The starting design is a helical minibinder of 72 residues that lays its first and third helices against a bacterial DNA-binding ferritin-like protein, a protectant against oxidative damage. All structures and changes in binding described here come from computation, not measurement.

Target sequence: MLTQETPKTSSPAASAPAAGANQVALALGKLLADTHALYLKTHGYHWNVRGPQFPALHHLFEEQYKSLWASLDEIAERIRALGALAPQGYASMANLTGVKDGDPHWSAQEMLRDLLSDHEQVCGTVKAAIQAAEAAGDAATVDLLNDRLAAHEKQAWMLRATLAPN

Starting design: MSDKEYTEEELLELMRKAEKQMFLYEELIKLILKGDKETARRILEKLKENPEEIFTEENWEMFKKEIEERLQ

Co-folded model of the target and the binder:
Amino acid sequence: MLTQETPKTSSPAASAPAAGANQVALALGKLLADTHALYLKTHGYHWNVRGPQFPALHHLFEEQYKSLWASLDEIAERIRALGALAPQGYASMANLTGVKDGDPHWSAQEMLRDLLSDHEQVCGTVKAAIQAAEAAGDAATVDLLNDRLAAHEKQAWMLRATLAPN
Amino acid sequence: MSDKEYTEEELLELMRKAEKQMFLYEELIKLILKGDKETARRILEKLKENPEEIFTEENWEMFKKEIEERLQ
């Protein structure tokens, strides 16, 4: 068990090459918070969705929140590999994320549009993190982030296809 | 969106097709992000031969448009 006290914010005298890695870890922290918030919202919509599409949406939202949940460790452990602590706790996540809570009273169509907008927003967060990782020469993080980007674009595709008129 | 109630068999088939659509979308995006647009174009051209096997008309037009935009 690691019980070590992490260094406080960097000492200027000791930390020459950490600036790029620090920026990557900050970008991943925002992505972690966005992903966690979207996971919570999608899980909640899975509980609360109603209407004639219920069987399909109940299943779709379950597959989506499971995918989001599975990605949290992947992101957090990359933050740790870069030498930073991962954000944790509901207050810390809420302060970092731009993803809003949603509303359990919304119709199925409103829930679908909300999730679509969120996946598009999170794509933006992923792209910003890719830029930071590229600037730092962090190929491993770029590889992870390209997978995350494709995953969010796939989920957005399915949401758009579900919203499409006949 | 259709108001039609689906039989269980019809619902399962729609779910199966949706999984194939999602798989193809994600794989094409991965190819494009890796810079292998040529393979992505070849797959898209193959899909154009019989899109109805996997897609509704509306979903196919959206899929095709979005992937073509990424290939430009």

Most of the site lies along one target helix. From the binder's first helix, Leu33 meets target Asn146 and Leu149, Ile29 covers target Ala150, and Met22 rests against target Lys154 and Met158. Binder Gln21, Tyr25, Asn59, Met62 and Phe63 gather around target Trp157. Salt bridges join binder Glu26, Glu66 and Arg70 to target Lys154, Arg160 and Glu153, respectively. Each candidate is made from, and compared with, the best design so far, called the incumbent.

The binder is changed by Q21R and E26W, and what follows for predicted binding is severe impairment. Binder Gln21 had touched target Trp157, while Glu26 paired with target Lys154. The candidate cannot be placed reliably. Losing the salt bridge and adding bulk are plausible causes, but neither replacement can be blamed alone. Both are dropped.

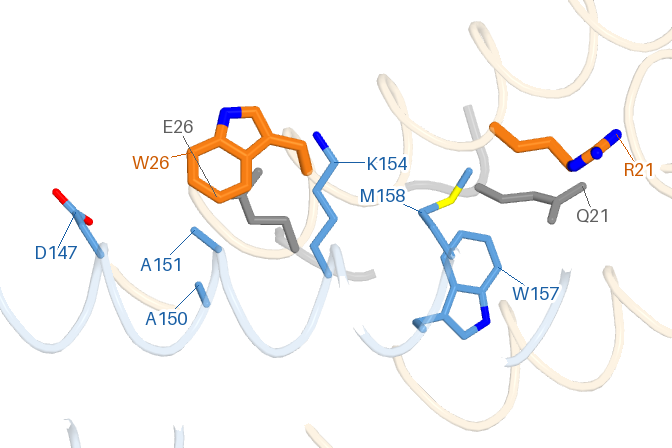
Q21R and E26W near target Ala150, Lys154 and Trp157, with old side chains gray, new ones orange and target residues blue. Throughout, dashed lines are the polar contacts of just the one model drawn; some don't hold up in repeat predictions, and the text doesn't count them.

The A18L mutant is expected to bind about as well as the incumbent. Binder Ala18 only grazes target Met158, whereas leucine settles against it. The fuller nonpolar contact brings no clear advantage, and alanine stays.

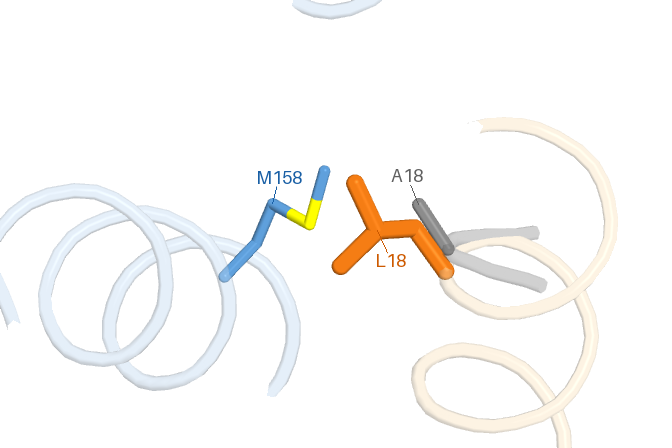
A18L beside target Met158.

For Y25K with L33S, the model expects binding to fall steeply. Binder Tyr25 had spanned target Glu153, Lys154 and Trp157, and Leu33 had covered target Asn146 and Leu149. No dependable complex emerges, probably because a flexible cation and a small hydroxyl side chain supply too little nonpolar surface. Their separate effects are unknown, and neither is kept.

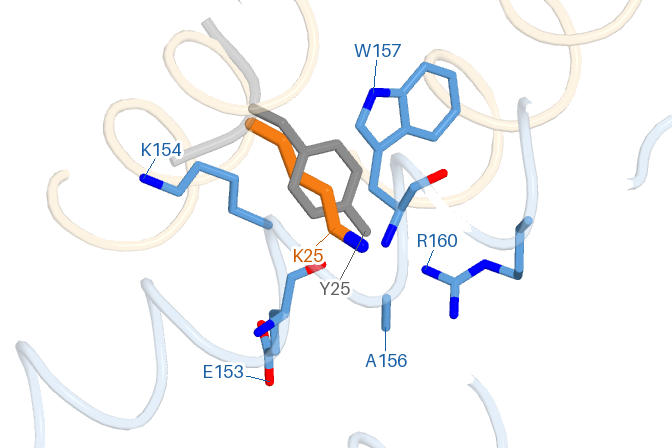
Y25K, laid onto the earlier design's pose, near target Glu153, Lys154 and Trp157.

E58T can be called a predicted winner for binding the target. Binder Glu58, in the third helix, lies against target Asn166; threonine just brushes target Ala164, Pro165 and Asn166. A shorter, uncharged side chain may sit more easily beside the end of the target chain. This candidate becomes the incumbent.

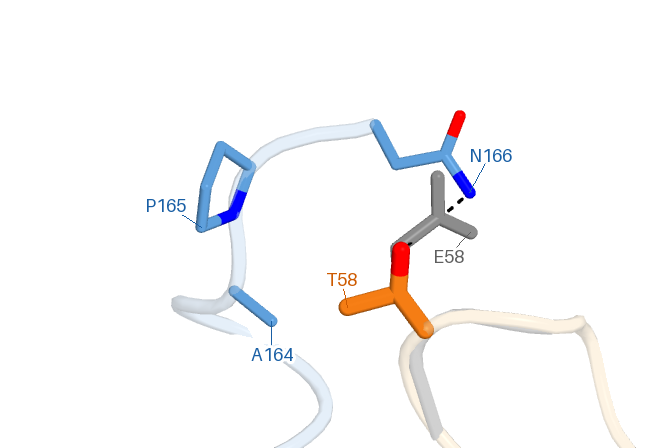
E58T beside target Ala164, Pro165 and Asn166.

Introduced into the incumbent, I29M produces a computed loss in binding. Both side chains cover target Ala150, and the candidate even adds contacts from binder Tyr25 to target Lys154 and from binder Leu33 to target Ala150. The contacts do not explain the loss, though methionine's flexibility may carry a cost. Isoleucine remains.

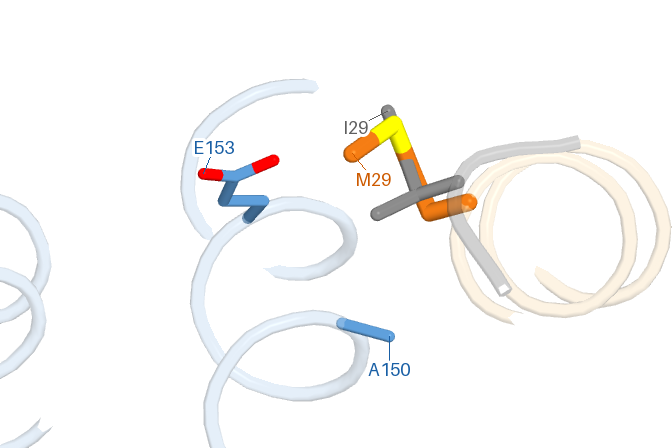
I29M near target Ala150 and Glu153.

Against the target, F55M makes for a much worse binder in the model. In the incumbent, Phe55 reaches from a binder loop to target Trp157; with methionine, the binder's placement becomes uncertain. A flat, rigid ring seems to support the indole in a way a flexible chain cannot, and phenylalanine is retained.

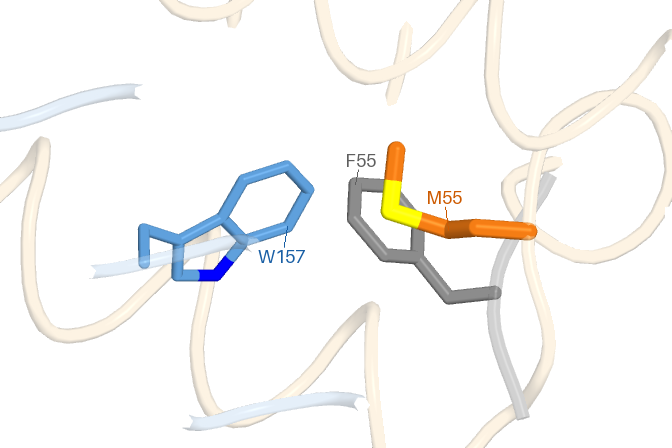
F55M beside target Trp157.

The replacement M62K is followed by a large predicted impairment of binding. Binder Met62 lies against target Trp157 and Arg160, and the lysine candidate finds no trustworthy arrangement. Lysine is similarly long and unbranched, but its positive charge probably sits badly next to the arginine. The incumbent stands.

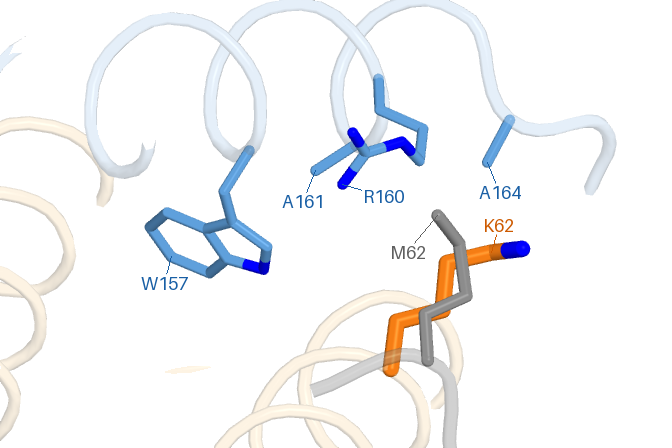
M62K near target Trp157, Arg160, Ala161 and Ala164.

The L33F mutant is expected to bind far less avidly than the incumbent. Binder Leu33 fits against target Asn146 and Leu149, while phenylalanine leaves the complex unresolved. Both are hydrophobic, which suggests that size and shape matter at this end of the site. Leucine stays.

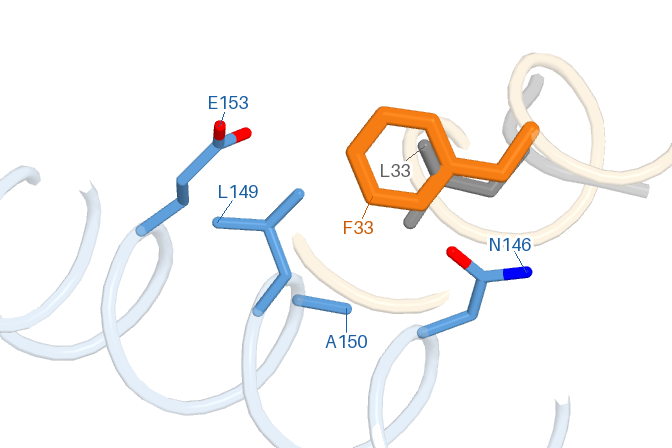
L33F near target Asn146, Leu149 and Ala150.

For F63W, the model expects binding to drop sharply. Binder Phe63 presses against target Trp157, and no reliable placement survives its enlargement. Aromatic character alone appears insufficient, perhaps because another indole cannot fit among the side chains already gathered there. The replacement is discarded.

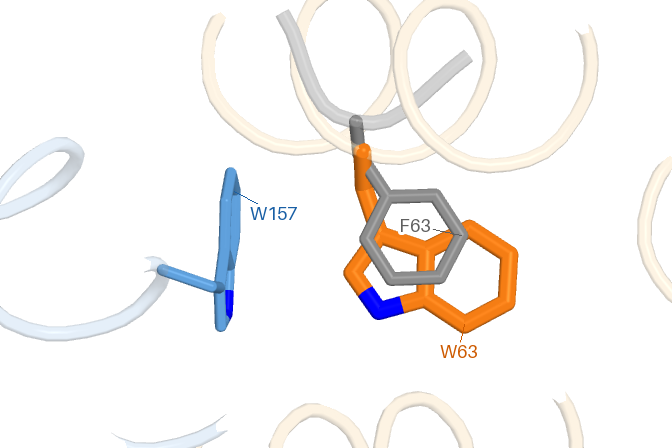
F63W beside target Trp157.

M22L counts as a predicted loser for binding. Leucine keeps methionine's contacts with target Lys154 and Met158, but its neighbors shift. Binder Ala18 leaves target Met158, binder Met62 takes over from Asn59 at target Ala161, and binder Tyr25 gains target Lys154. A branched side chain may wedge awkwardly between the helices. It is not adopted.

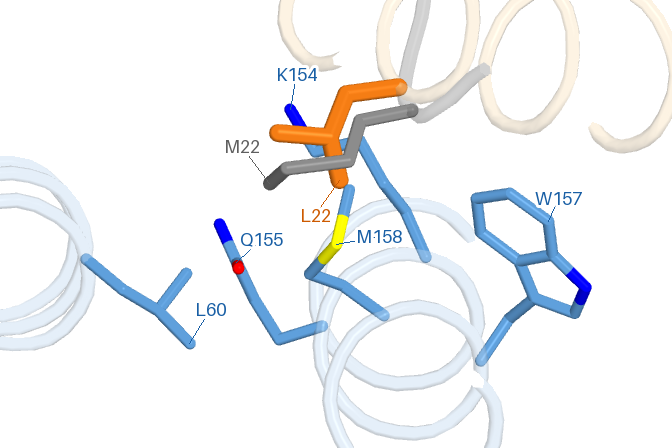
M22L near target Lys154, Trp157 and Met158.

Introduced together, N59Q and M62E produce a large computed loss in binding. Binder Asn59 had met target Trp157 and Ala161, and Met62 had met target Trp157 and Arg160. The candidate has no credible pose and is set aside. Glutamate could in principle pair with the arginine, but charge beside the indole may be costly; the longer amide at binder position 59 could also be responsible.

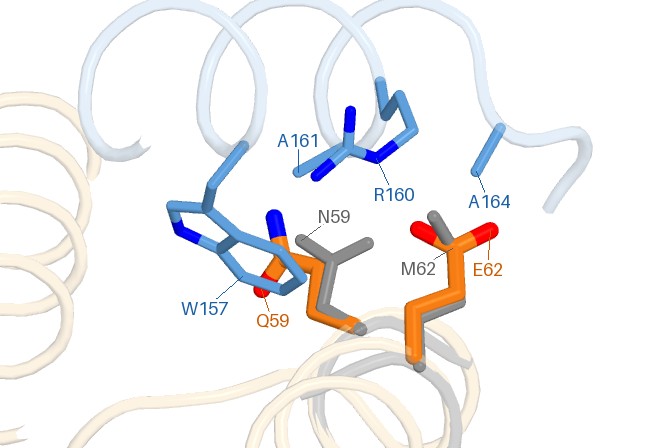
N59Q and M62E, laid onto the earlier design's pose, near target Trp157, Arg160 and Ala161.

Against the target, M22G makes for a far better binder by prediction. Where methionine rested on target Lys154 and Met158, glycine only skims these residues and Trp157. Binder Met62 gains target Ala164, while binder Ala18 eases away from target Met158. Glycine usually destabilizes a helix, so relief of crowding plausibly outweighs that cost, a reading consistent with leucine's poor showing. The new incumbent carries Gly22 and Thr58.

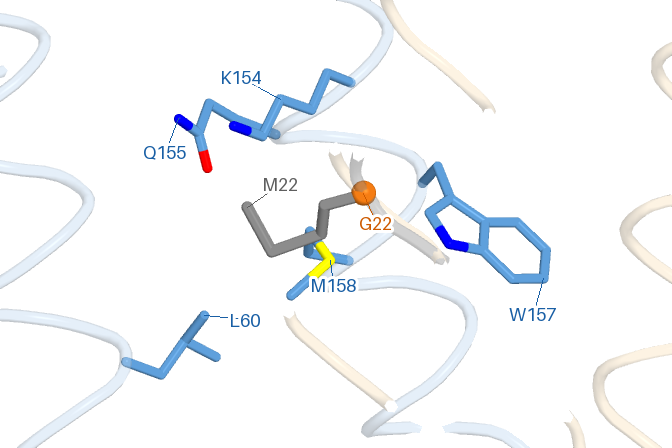
M22G near target Lys154, Trp157 and Met158.

The binder is changed by Q21E, and the modelled consequence is a severe impairment of binding. Binder Gln21 now touches target Trp157 only lightly, yet glutamate leaves no convincing complex. Since the shapes are nearly identical, the likely difficulty is the added charge or the lost hydrogen-bond donor. Glutamine is kept.

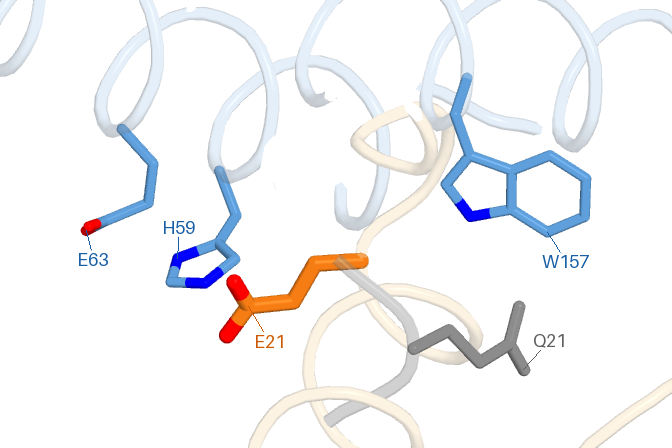
Q21E, laid onto the earlier design's pose, near target His59, Glu63 and Trp157.

The E19N mutant should, by computation, bind much as the incumbent does. Binder Glu19 forms a hydrogen bond to target His59, whereas asparagine makes no lasting contact. That bond may be worth little because water competes for both partners. The incumbent is unchanged.

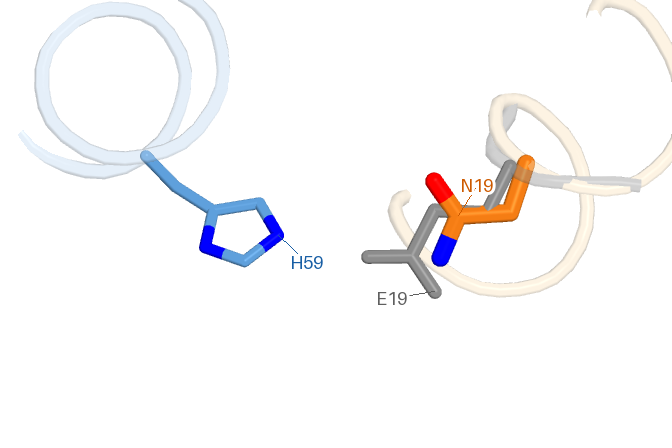
E19N beside target His59.

For E19K, the model expects binding to hold roughly level. Lysine trades the hydrogen bond for glancing contact with target His59 and Glu63. Even reversing the charge makes little difference, which suggests a permissive position at the rim. Glutamate stays.

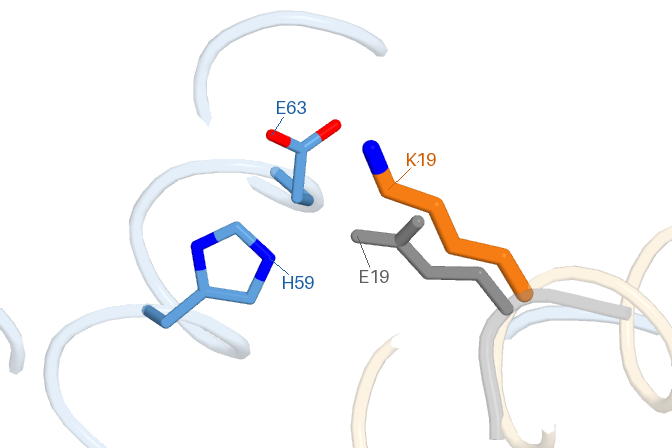
E19K near target His59 and Glu63.

M62K, now made in the incumbent bearing Gly22, rates as a predicted loser for binding. Methionine lies against target Trp157, Arg160 and Ala164; lysine loses the arginine and scarcely reaches the others. The penalty is milder than before, but again fits charge repulsion and poorer nonpolar packing. Methionine remains.

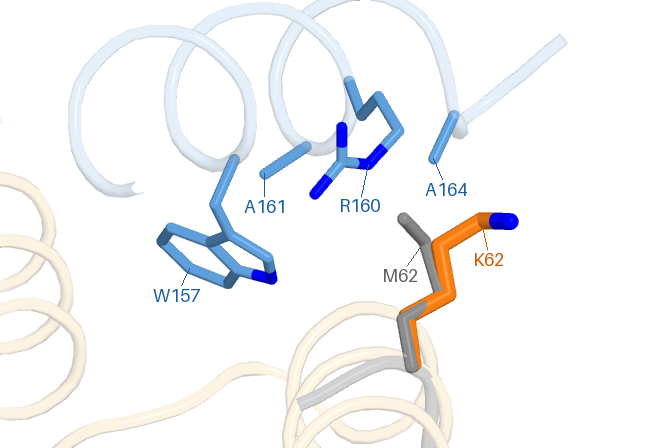
M62K beside target Trp157, Arg160 and Ala164.

Introduced into the incumbent, E26A produces a loss in predicted binding. Alanine still touches target Lys154 but gives up glutamate's salt bridge to it and the contact with target Ala150. Binder Met62 also loses target Ala164. The charge pair probably contributes something that simple contact cannot, and glutamate is retained.

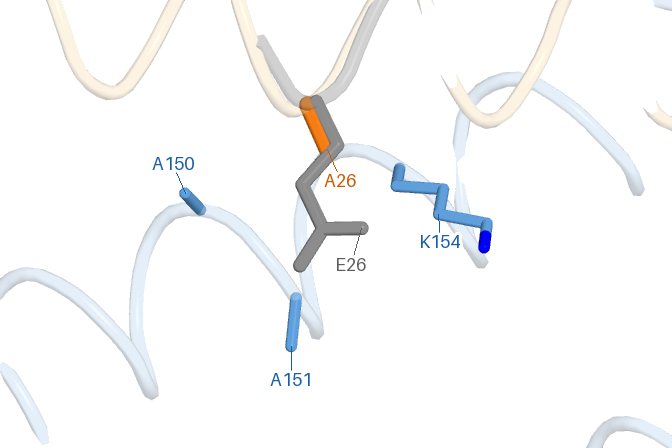
E26A near target Ala150, Ala151 and Lys154.

Against the target, E19A makes for an essentially unchanged binder in the model. The hydrogen bond to target His59 disappears, with no stable contact in its place. As with asparagine and lysine, the bond appears dispensable, and the incumbent stands.

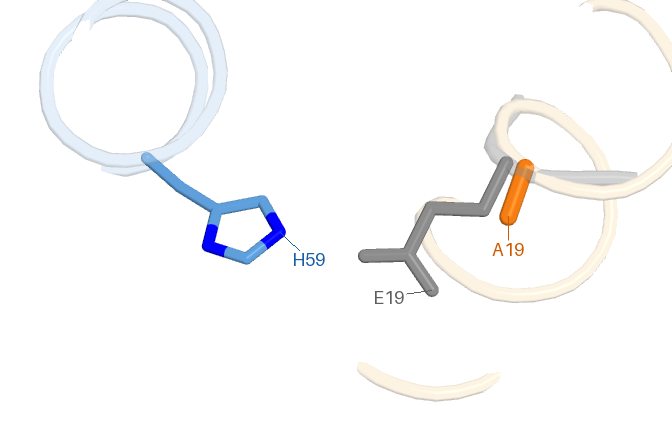
E19A beside target His59.

The binder is changed by L12E and A18L, and what follows for predicted binding is enhancement. Binder position 12 has no persistent target contact before or after, while Leu18 nestles against target Met158, which alanine hardly reached. That packing is an attractive explanation, but A18L alone was neutral when the binder still had Met22. The gain could reflect room left by Gly22, an indirect effect of Glu12, or both. The pair is carried forward.

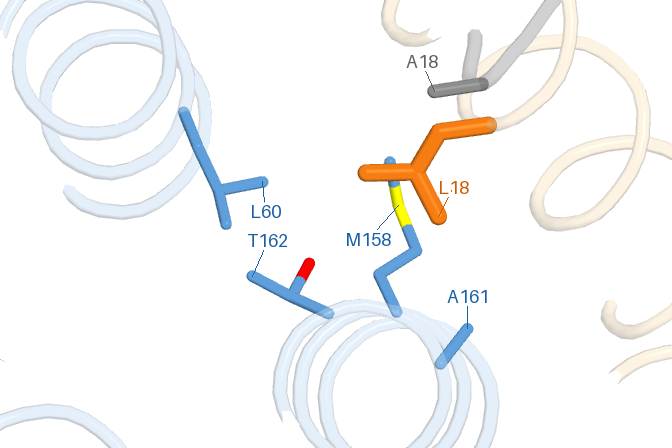
A18L near target Leu60, Met158, Ala161 and Thr162.

The best design of the series thus combines L12E, A18L, M22G and E58T. Its interface is modelled with confidence, and its predicted binding is far better than that of the start.

Final design: MSDKEYTEEELEELMRKLEKQGFLYEELIKLILKGDKETARRILEKLKENPEEIFTETNWEMFKKEIEERLQ

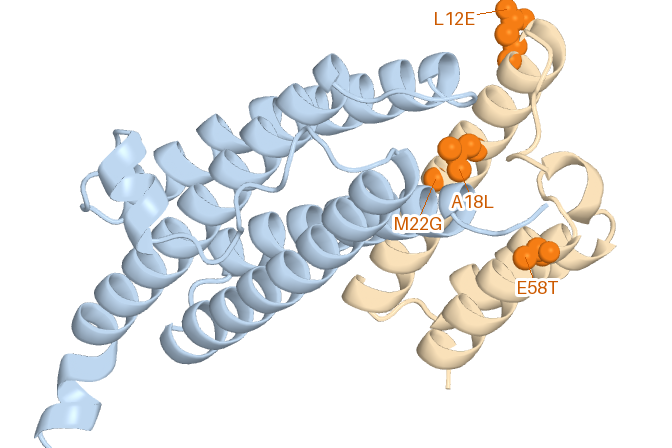
The whole final complex, with the target pale blue, the binder pale orange and side chains that differ from the start as orange spheres.

The predictions favor a binder that surrounds target Trp157 with closely fitted, uncharged side chains: phenylalanine at binder positions 55 and 63, methionine at 62 and glutamine at 21. Binder Tyr25 and Asn59 belong to the same cluster, though neither is tested alone. Farther along, binder Ile29 and Leu33 supply branched aliphatic surface for target Ala150 and Leu149. An acid at binder position 26 is favored opposite target Lys154, while the salt bridges from binder Glu66 and Arg70 persist but are untested.

Elsewhere on the binder, the predictions favor glycine at 22, threonine at 58, and leucine at 18 in company with Glu12; position 19 accepts every residue tried. They disfavor bulk at 22, negative charge at 21, lysine at 62, larger aromatic side chains at 33 and 63, and methionine at 29 or 55. On this target, modelled binding appears to depend more on how well each side chain fits than on how much of the surface it touches.